The target is a cyanobacterial inner membrane protein (DUF1819).

Target sequence: MTETTYAARTSHAFVLTETATVAQLIHQGVTQEQIRTQVLVEDLFGLRSQVSRARALQTILKRLGQTTEAYIQFIATGNPDIRRLTILFLILREDRLLREFIAEVLLDKIKGCDRLVTPADLRTFFETKRDSCSAVAAWSESTYKKVASNTLLVLVNAGLLQPTSPKGNYQIRAVPIPSALRQQLLADGLGYYLSLMLDV

Starting minibinder sequence: MKEPLNESSRANLLFLLFEILDEVVEENNIVLDIEHQDKIFELVLEKAKKKISFDVEDIKSSIKEVLEFELSEYEQ

Predicted structure:
Amino acid sequence: MTETTYAARTSHAFVLTETATVAQLIHQGVTQEQIRTQVLVEDLFGLRSQVSRARALQTILKRLGQTTEAYIQFIATGNPDIRRLTILFLILREDRLLREFIAEVLLDKIKGCDRLVTPADLRTFFETKRDSCSAVAAWSESTYKKVASNTLLVLVNAGLLQPTSPKGNYQIRAVPIPSALRQQLLADGLGYYLSLMLDV
Amino acid sequence: MKEPLNESSRANLLFLLFEILDEVVEENNIVLDIEHQDKIFELVLEKAKKKISFDVEDIKSSIKEVLEFELSEYEQ
Repeated sequence: MTETTYAARTSHAFVLTETATVAQLIHQGVTQEQIRTQVLVEDLFGLRSQVSRARALQTILKRLGQTTEAYIQFIATGNPDIRRLTILFLILREDRLLREFIAEVLLDKIKGCDRLVTPADLRTFFETKRDSCSAVAAWSESTYKKVASNTLLVLVNAGLLQPTSPKGNYQIRAVPIPSALRQQLLADGLGYYLSLMLDV
Repeated sequence: MKEPLNESSRANLLFLLFEILDEVVEENNIVLDIEHQDKIFELVLEKAKKKISFDVEDIKSSIKEVLEFELSEYEQ
């Protein structure tokens, strides 16, 4: 199985600007040790606590360490659209629950000509996961709410969801996928991730 | 080991703690929010400050010990 471990996120922020900054440093040939010093000691990200700096950097280096130079270059030197969608791709590689939410909720709704995501849709999705996965069944209500909130936040930051009325509802948005990213994903045999980015 | 913990060494220790925590959490399907992660790391750092020398296995043991304690306190 080439997929990541099934893990839930409660605070896995998109970290767009910070990821781009680190990708730029990597692209310029800055060593990982020098990057750690700039982020952790010199506070490149402008975060008040050393713990927050370490959390952000670990998240970013894990994402960038699991991909190749072509995708790092899209993030480091690309325009905002290709940067954002490439970071989404990296997040999707690590986050099985997010991949399943997109496939089972967003793509299913689009297939049924519906682009509205409601609180009931979230409840149904997580109830299904609680029934099929003992780890999810063990979550507290607080954990469920935080994971659901994080899932929505990632998709809003990626541009695939837009908050709408009434509160708690989201509109599914089609986002144009830059041709260079599409071509690279297809060349790498990763076309499934194009479908997850709503390339319909 | 003669070197005291300076700012650079302390920062690298924090990064190592996050790598180990992320591994332990993923392997055990544990879900921690930011407030719990921050509290755990403050506790582990306080334990580390009380020791003259520290290796990776001691750090892993400290993280597991604090995780077990903190999870039992917050399983409400």

All structures and outcomes described here were computed, and none was measured in an experiment.

The first mutant combined Asp22Glu and Ile34Glu. On binder helix 1, Asp22 had touched target Gln58 and formed a salt bridge with Lys62, while on helix 2, Ile34 had rested against target Ser11 and Arg55. With both edits made, predicted binding stayed about where it was. Glu22 kept the salt bridge and hydrogen-bonded to Gln58, and Glu34 added a hydrogen bond to Ser11 and a salt bridge to Arg55. The cost of taking polar groups out of water may have offset these gains. The starting design remained the template, the best design so far and the basis for further edits.

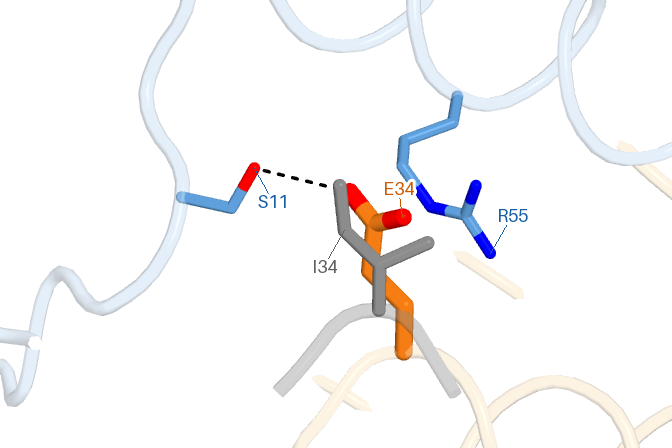
Ile34Glu beside target Ser11 and Arg55, with the old side chain in gray, the new one in orange and target residues in blue. Only one of the repeated predictions is pictured each time, with dashes for its possible hydrogen bonds; the text counts only contacts that most of the models share.

Asn12Phe replaced a helix 1 residue that only grazed target Arg36 and Leu40. Introducing it left predicted affinity roughly unchanged. The ring lay against both of those residues and target Val41, but covering more of this patch apparently added little, and the edit was not kept.

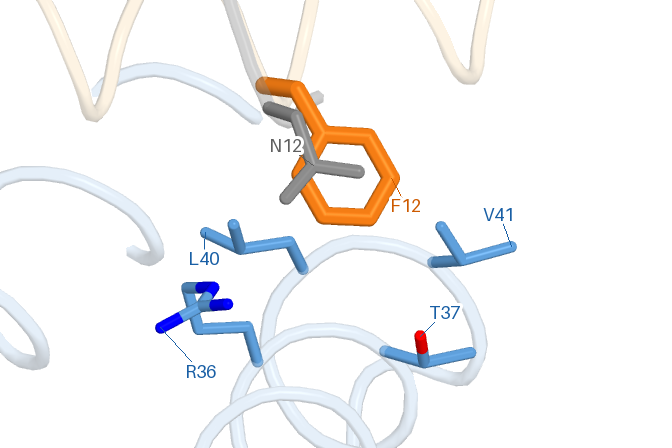
Asn12Phe with target Arg36, Thr37, Leu40 and Val41.

Phe18Leu removed a helix 1 ring that sat against target Val51, Ala54, Arg55 and Gln58. The mutant showed essentially unchanged binding in the prediction and was set aside. Leucine reached all but Val51, suggesting that the ring was dispensable. Binder Asp22 switched its salt bridge from target Lys62 to Arg55, while binder Glu26 and Arg10 lost their links to target Lys62 and Gln50, respectively.

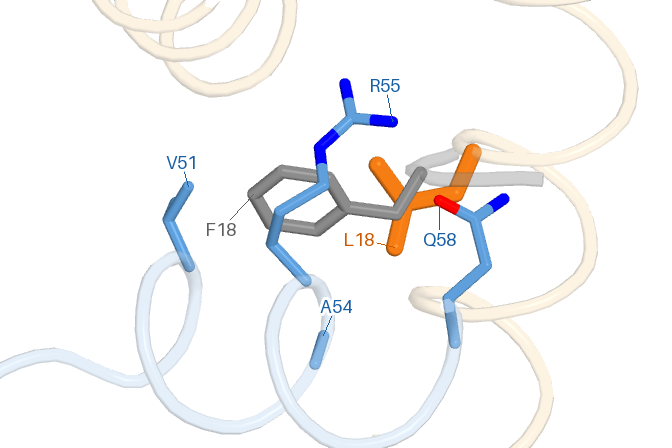
Phe18Leu with target Val51, Ala54, Arg55 and Gln58.

Phe15His, Phe18Met and Glu26Gln were made together on helix 1. Phe15 had spanned target Arg36, Leu40, Leu57, Gln58 and Leu61, Phe18 had covered the patch around target Ala54, and Glu26 had paired with target Lys62. This binder was predicted to outbind the template by a wide margin and took its place. The pose shifted, leaving His15 against Arg36, Met18 against target Ala54, Arg55 and Gln58, and Gln26 just brushing Lys62. Binder Ser8 gained a hydrogen bond to target Glu33. Smaller side chains may have let the helix settle better, though no single edit could be credited.

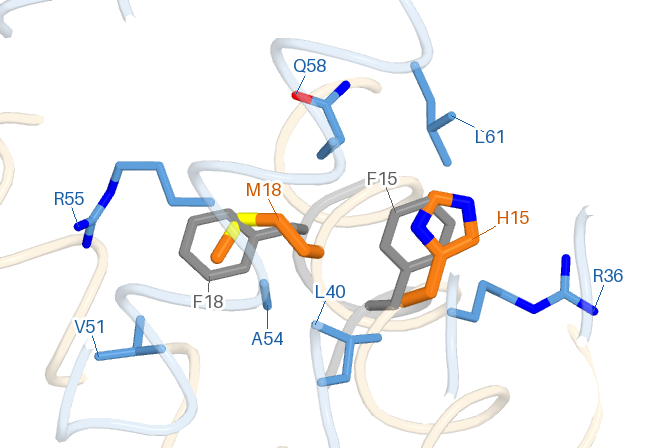
Phe15His and Phe18Met with target residues including Arg36, Leu40, Ala54, Arg55 and Gln58.

The next mutant carried Glu7Leu, Gln37Leu and Glu42Asp. Binder Glu7 had touched target Val41, close to the like charge of the target's Glu42. On helix 2, Gln37 had hydrogen-bonded to target Arg55, and the binder's own Glu42 had skimmed target Gln50 and Val51. The result was a far weaker predicted hit than the template, with no reliable placement on the target. Losing the bond to Arg55 may have outweighed any relief of charge repulsion, but the edits were not tested separately.

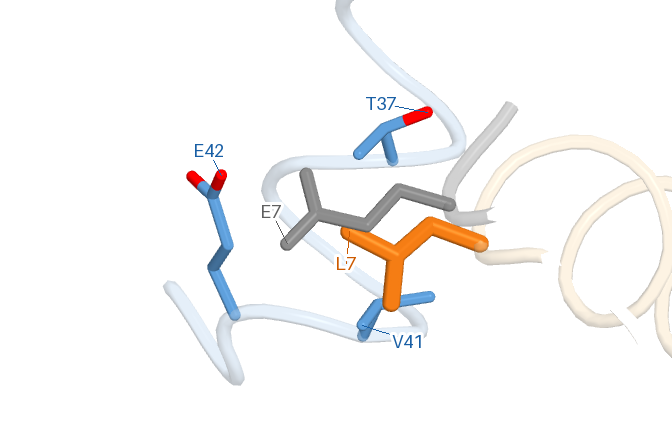
Glu7Leu with target Thr37, Val41 and Glu42.

Ala11Leu, His15Val and Asp33Ser changed helix 1 and the loop after it. Ala11 had nestled against target Arg36, Thr37 and Leu40, His15 had touched Arg36, and Asp33 had formed a salt bridge with target Lys146. When these edits were made, predicted binding fell sharply, and the template stood. No trustworthy pose emerged, so crowding at position 11 and loss of the loop's charge were only possible explanations.

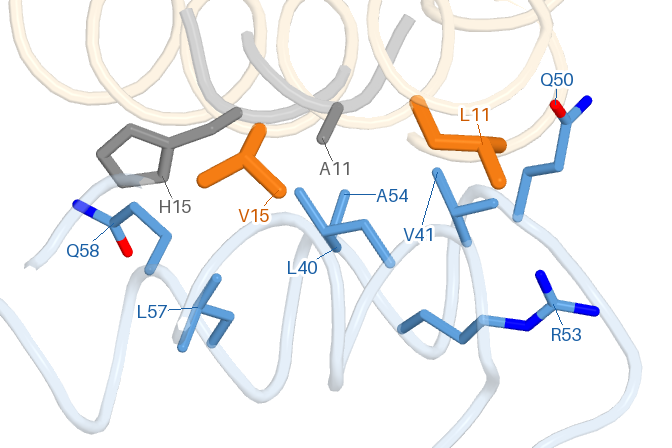
Ala11Leu and His15Val, laid onto the template's pose, with target residues including Leu40, Val41, Leu57 and Gln58.

Leu14Gly, Met18Tyr and Asn29Tyr followed. Leu14 had contacted target Leu40 and Gln50, Met18 had lain across target Ala54, Arg55 and Gln58, and Asn29 in the loop had barely reached target Tyr6 and Ala135. Introducing the three greatly lowered predicted affinity, and none was kept. The binding mode was unresolved. Glycine removes a hydrophobic side chain and tends to destabilize helices, but either tyrosine could also have contributed.

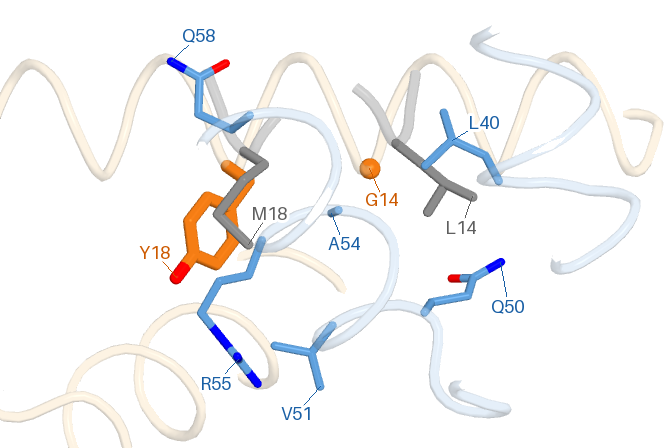
Met18Tyr and Leu14Gly with target Leu40, Gln50, Val51, Ala54, Arg55 and Gln58.

His15Tyr alone enlarged the binder residue resting on target Arg36. The mutant showed much reduced binding in the prediction and was dropped. Tyrosine reached target Leu40, Leu57 and Gln58 as well as Arg36, but binder Ser8 lost its hydrogen bond to target Glu33, and binder Arg10 left target Val41. The larger ring may have gained local contacts at the expense of how the start of helix 1 sat.

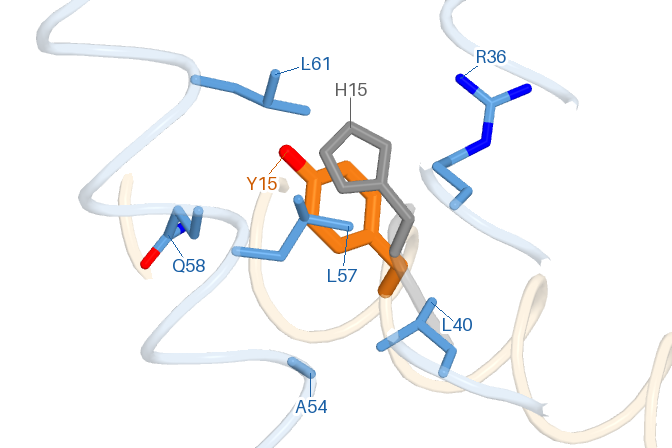
His15Tyr with target Arg36, Leu40, Ala54, Leu57, Gln58 and Leu61.

Ala11Pro altered the small helix 1 residue facing target Arg36, Thr37 and Leu40. This binder was predicted to underperform the template badly and did not replace it. It could not be placed with confidence. Proline restricts the backbone and lacks an amide hydrogen, which this particular template may have been unable to accommodate.

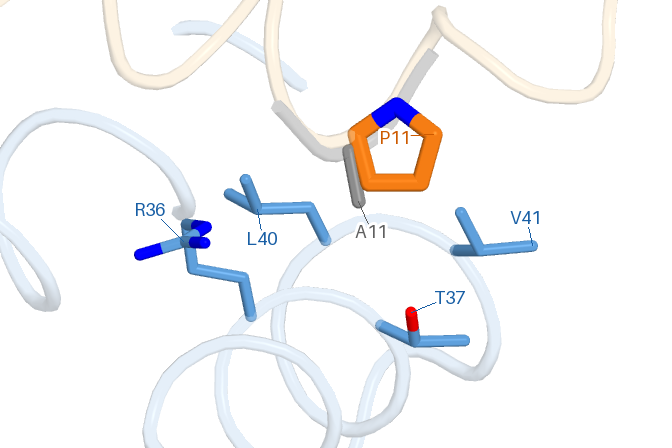
Ala11Pro with target Arg36, Thr37, Leu40 and Val41.

Met18Tyr was then made by itself, where methionine had met target Ala54, Arg55 and Gln58. It was a much weaker computed hit than the template and was discarded. No dependable complex was obtained, but a rigid, bulky phenol plausibly fitted this surface less well than a flexible chain.

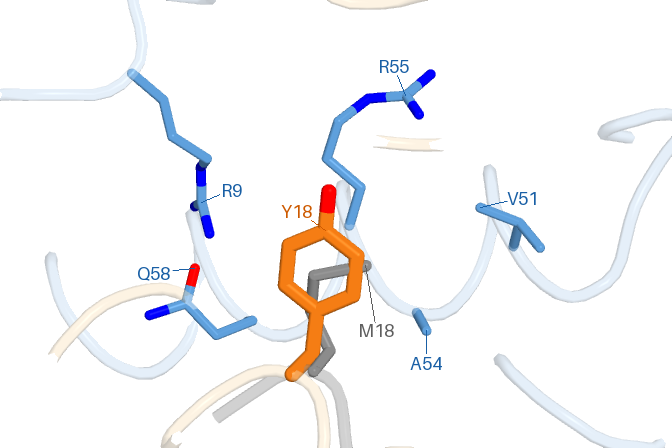
Met18Tyr with target Arg9, Val51, Ala54, Arg55 and Gln58.

Met18Phe and Asp33Pro replaced that same methionine and the loop's partner for target Lys146. With this pair, predicted binding went down steeply, leaving the template in place. The pose was too uncertain to interpret, and the added ring, the lost charge or a stiffer loop could each have been responsible.

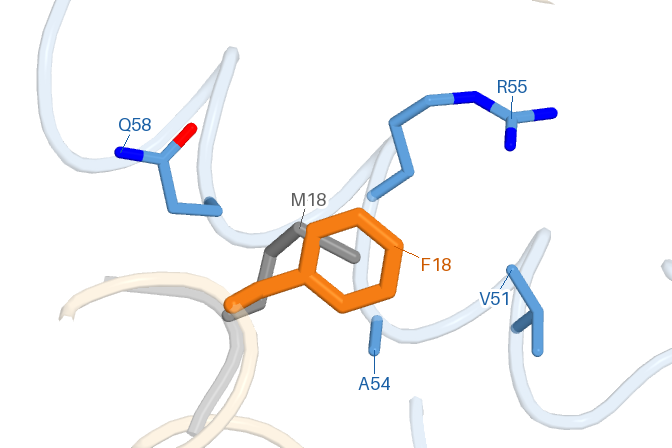
Met18Phe with target Val51, Ala54, Arg55 and Gln58.

Glu19Gln neutralized a helix 1 side chain that had only fleeting contact with target Gln58. Introducing it raised predicted affinity, and this mutant became the template. Gln19 now lay against Gln58, while binder Asp22 no longer packed there. A neutral amide is generally cheaper to bury than a carboxylate, which may have favored the closer approach.

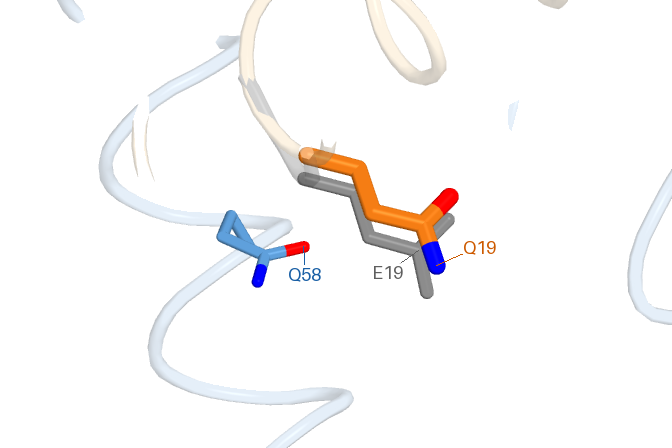
Glu19Gln with target Gln58.

Ala11Pro, Met18Phe and Glu42Ala were applied to the new template. Ala11 had faced target Arg36, Thr37 and Leu40, Met18 had covered target Ala54, Arg55 and Gln58, and binder Glu42 had grazed target Gln50 and Val51. The mutant showed greatly reduced predicted binding and was not retained. It had no convincing pose. A poorly fitting ring at position 18 would be consistent with the Met18Tyr result, though the other edits could not be excluded.

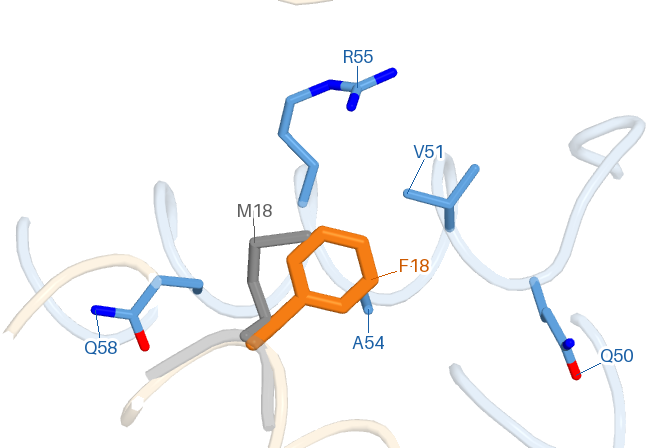
Met18Phe, laid onto the template's pose, with target Gln50, Val51, Ala54, Arg55 and Gln58.

Ala11Pro was next paired with Ile34Glu, changing the alanine beside target Arg36, Thr37 and Leu40 and the isoleucine beside target Ser11 and Arg55. This binder was predicted to outbind the template, and both edits were carried forward. Pro11 sat against target Arg36, Thr37 and Val41, and Glu34 formed a hydrogen bond with Ser11 and a salt bridge with Arg55. Binder His15 also reached target Leu57 and Gln58, while binder Glu7 and Ser8 lost their contacts, including the repulsive one with target Glu42. Since proline had done poorly before, and Glu34 had brought no gain alongside Asp22Glu, the benefit probably depended on the combination or on the edits already present.

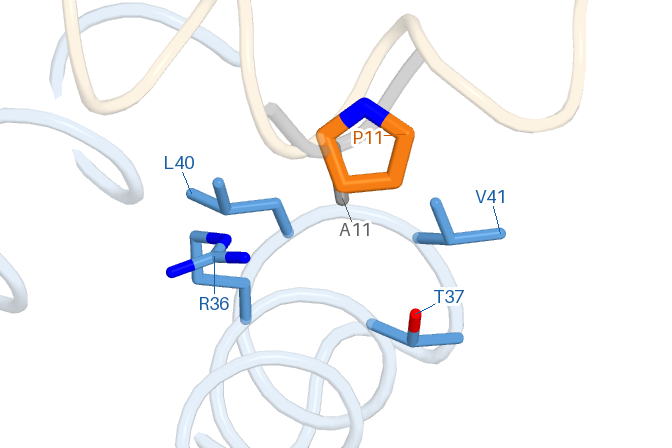
Ala11Pro beside target Arg36, Thr37, Leu40 and Val41.

Asp33Pro alone removed the loop carboxylate paired with target Lys146. The mutant was a far weaker predicted hit than the template and was rejected. It found no well-defined position on the target. The salt bridge probably mattered, although proline may also have distorted the backbone leading into binder Glu34.

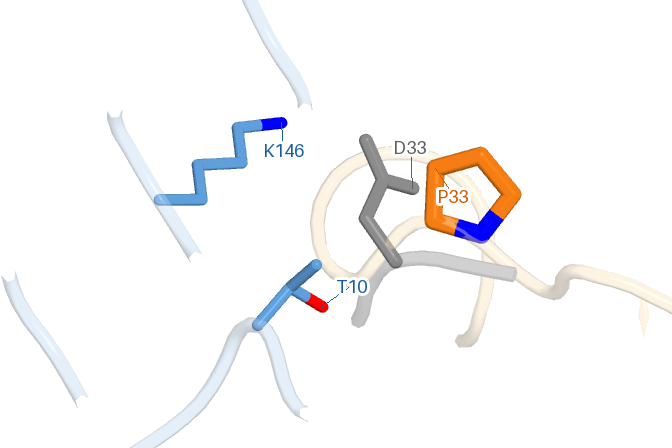
Asp33Pro, laid onto the template's pose, with target Thr10 and Lys146.

Leu32Phe enlarged a loop residue that lightly touched target Thr10, and the accompanying Glu34Ile restored isoleucine where glutamate had bonded to target Ser11 and Arg55. With these edits, predicted binding dropped heavily, so the template was unchanged. No reliable pose was found. Isoleucine can make neither polar interaction, which was a likely cause, but the larger loop residue may have shared the blame.

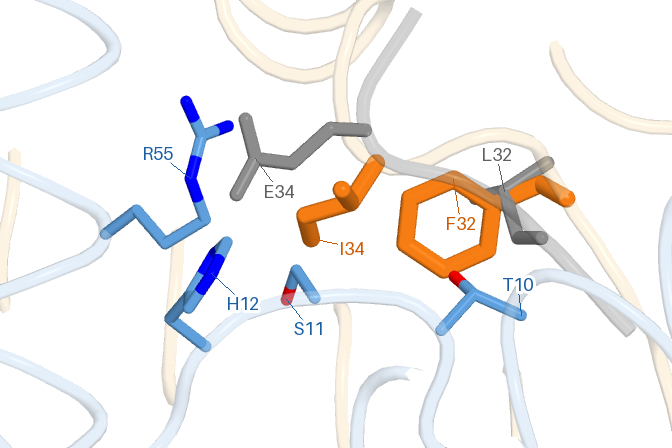
Glu34Ile and Leu32Phe, laid onto the template's pose, with target Thr10, Ser11, His12 and Arg55.

His15Tyr, Met18Phe and Asp33Pro came together. His15 had touched target Arg36 and Leu57 and hydrogen-bonded to Gln58, Met18 had rested on target Ala54, Arg55 and Gln58, and Asp33 had paired with target Lys146. Introducing them lowered predicted affinity severely, and none was adopted. The complex was too uncertain to read, but His15Tyr and Asp33Pro had each been damaging alone, so either might have sufficed.

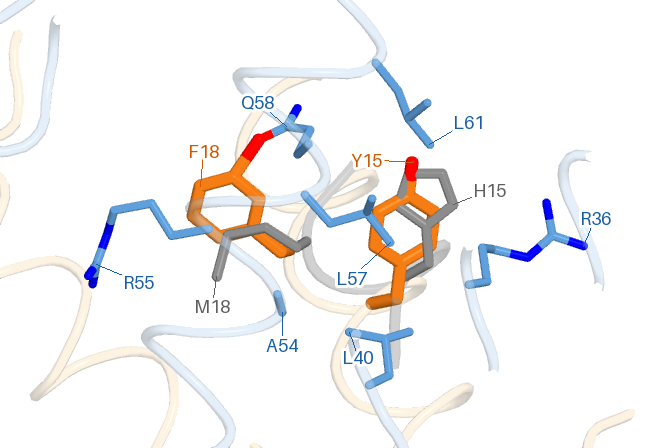
His15Tyr and Met18Phe with target residues including Arg36, Ala54, Arg55, Leu57 and Gln58.

His15Tyr and Met18Phe were also combined with Glu35Asp. The histidine and methionine had both contacted target Gln58 and its neighbors, whereas Glu35 on helix 2 had no consistent target partner. The mutant showed far poorer predicted binding, and the template held. Tyr15 extended to target Leu61 but lacked the hydrogen bond to Gln58, and Phe18 touched the same residues as methionine. Binder Pro11 came away from target Arg36 and Thr37, and binder Leu14 moved from target Leu40 to Gln50, suggesting that the larger rings had displaced helix 1.

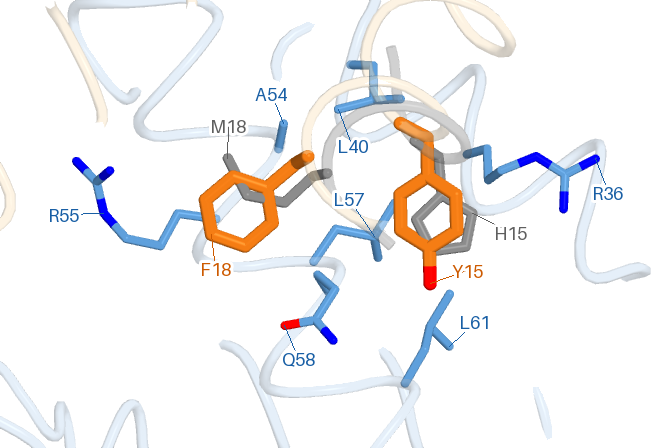
His15Tyr and Met18Phe with target Arg36, Leu40, Ala54, Arg55, Leu57, Gln58 and Leu61.

The best design overall carried Ala11Pro, Phe15His, Phe18Met, Glu19Gln, Glu26Gln and Ile34Glu. It was predicted to bind far better than the starting design, and its interface was modelled with confidence.

Final sequence: MKEPLNESSRPNLLHLLMQILDEVVQENNIVLDEEHQDKIFELVLEKAKKKISFDVEDIKSSIKEVLEFELSEYEQ

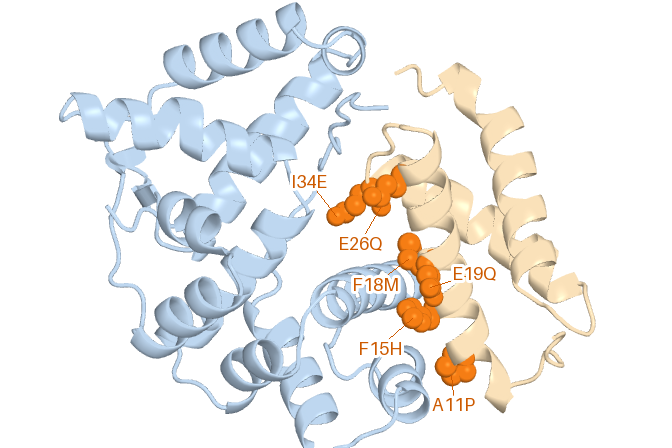
The whole final complex, with the target in pale blue, the binder in pale orange and side chains that differ from the start as orange spheres.

On binder helix 1, the predictions favored side chains of moderate size: histidine at 15, touching target Arg36 and Leu57 and hydrogen-bonding to Gln58, and flexible methionine at 18, over target Ala54, Arg55 and Gln58. Binder Pro11 and Leu14 covered the patch formed by target Arg36, Thr37, Leu40 and Val41, although proline was favored only with Gln19 and Glu34 present. Farther along, the preferred residues were polar, with neutral Gln19 against target Gln58, and Asp22 and Gln26 engaging target Lys62.

In the loop and helix 2, the predictions favored acids facing the target's basic residues. Binder Asp33 paired with target Lys146, and binder Glu34 and Asp38 paired with target Arg55, supported by a hydrogen bond from binder Gln37. Binder Phe41 added hydrophobic cover over target Val51 and Ala54.

Once His15 and Met18 were in place, the predictions argued against tyrosine at either position and against proline at 33. Phenylalanine at 18 and removal of the polar groups at 34 or 37 also fared badly, though only ever alongside other edits. A side chain that touched more of this target did not reliably improve predicted binding, and the fit of the whole helix appeared to matter more.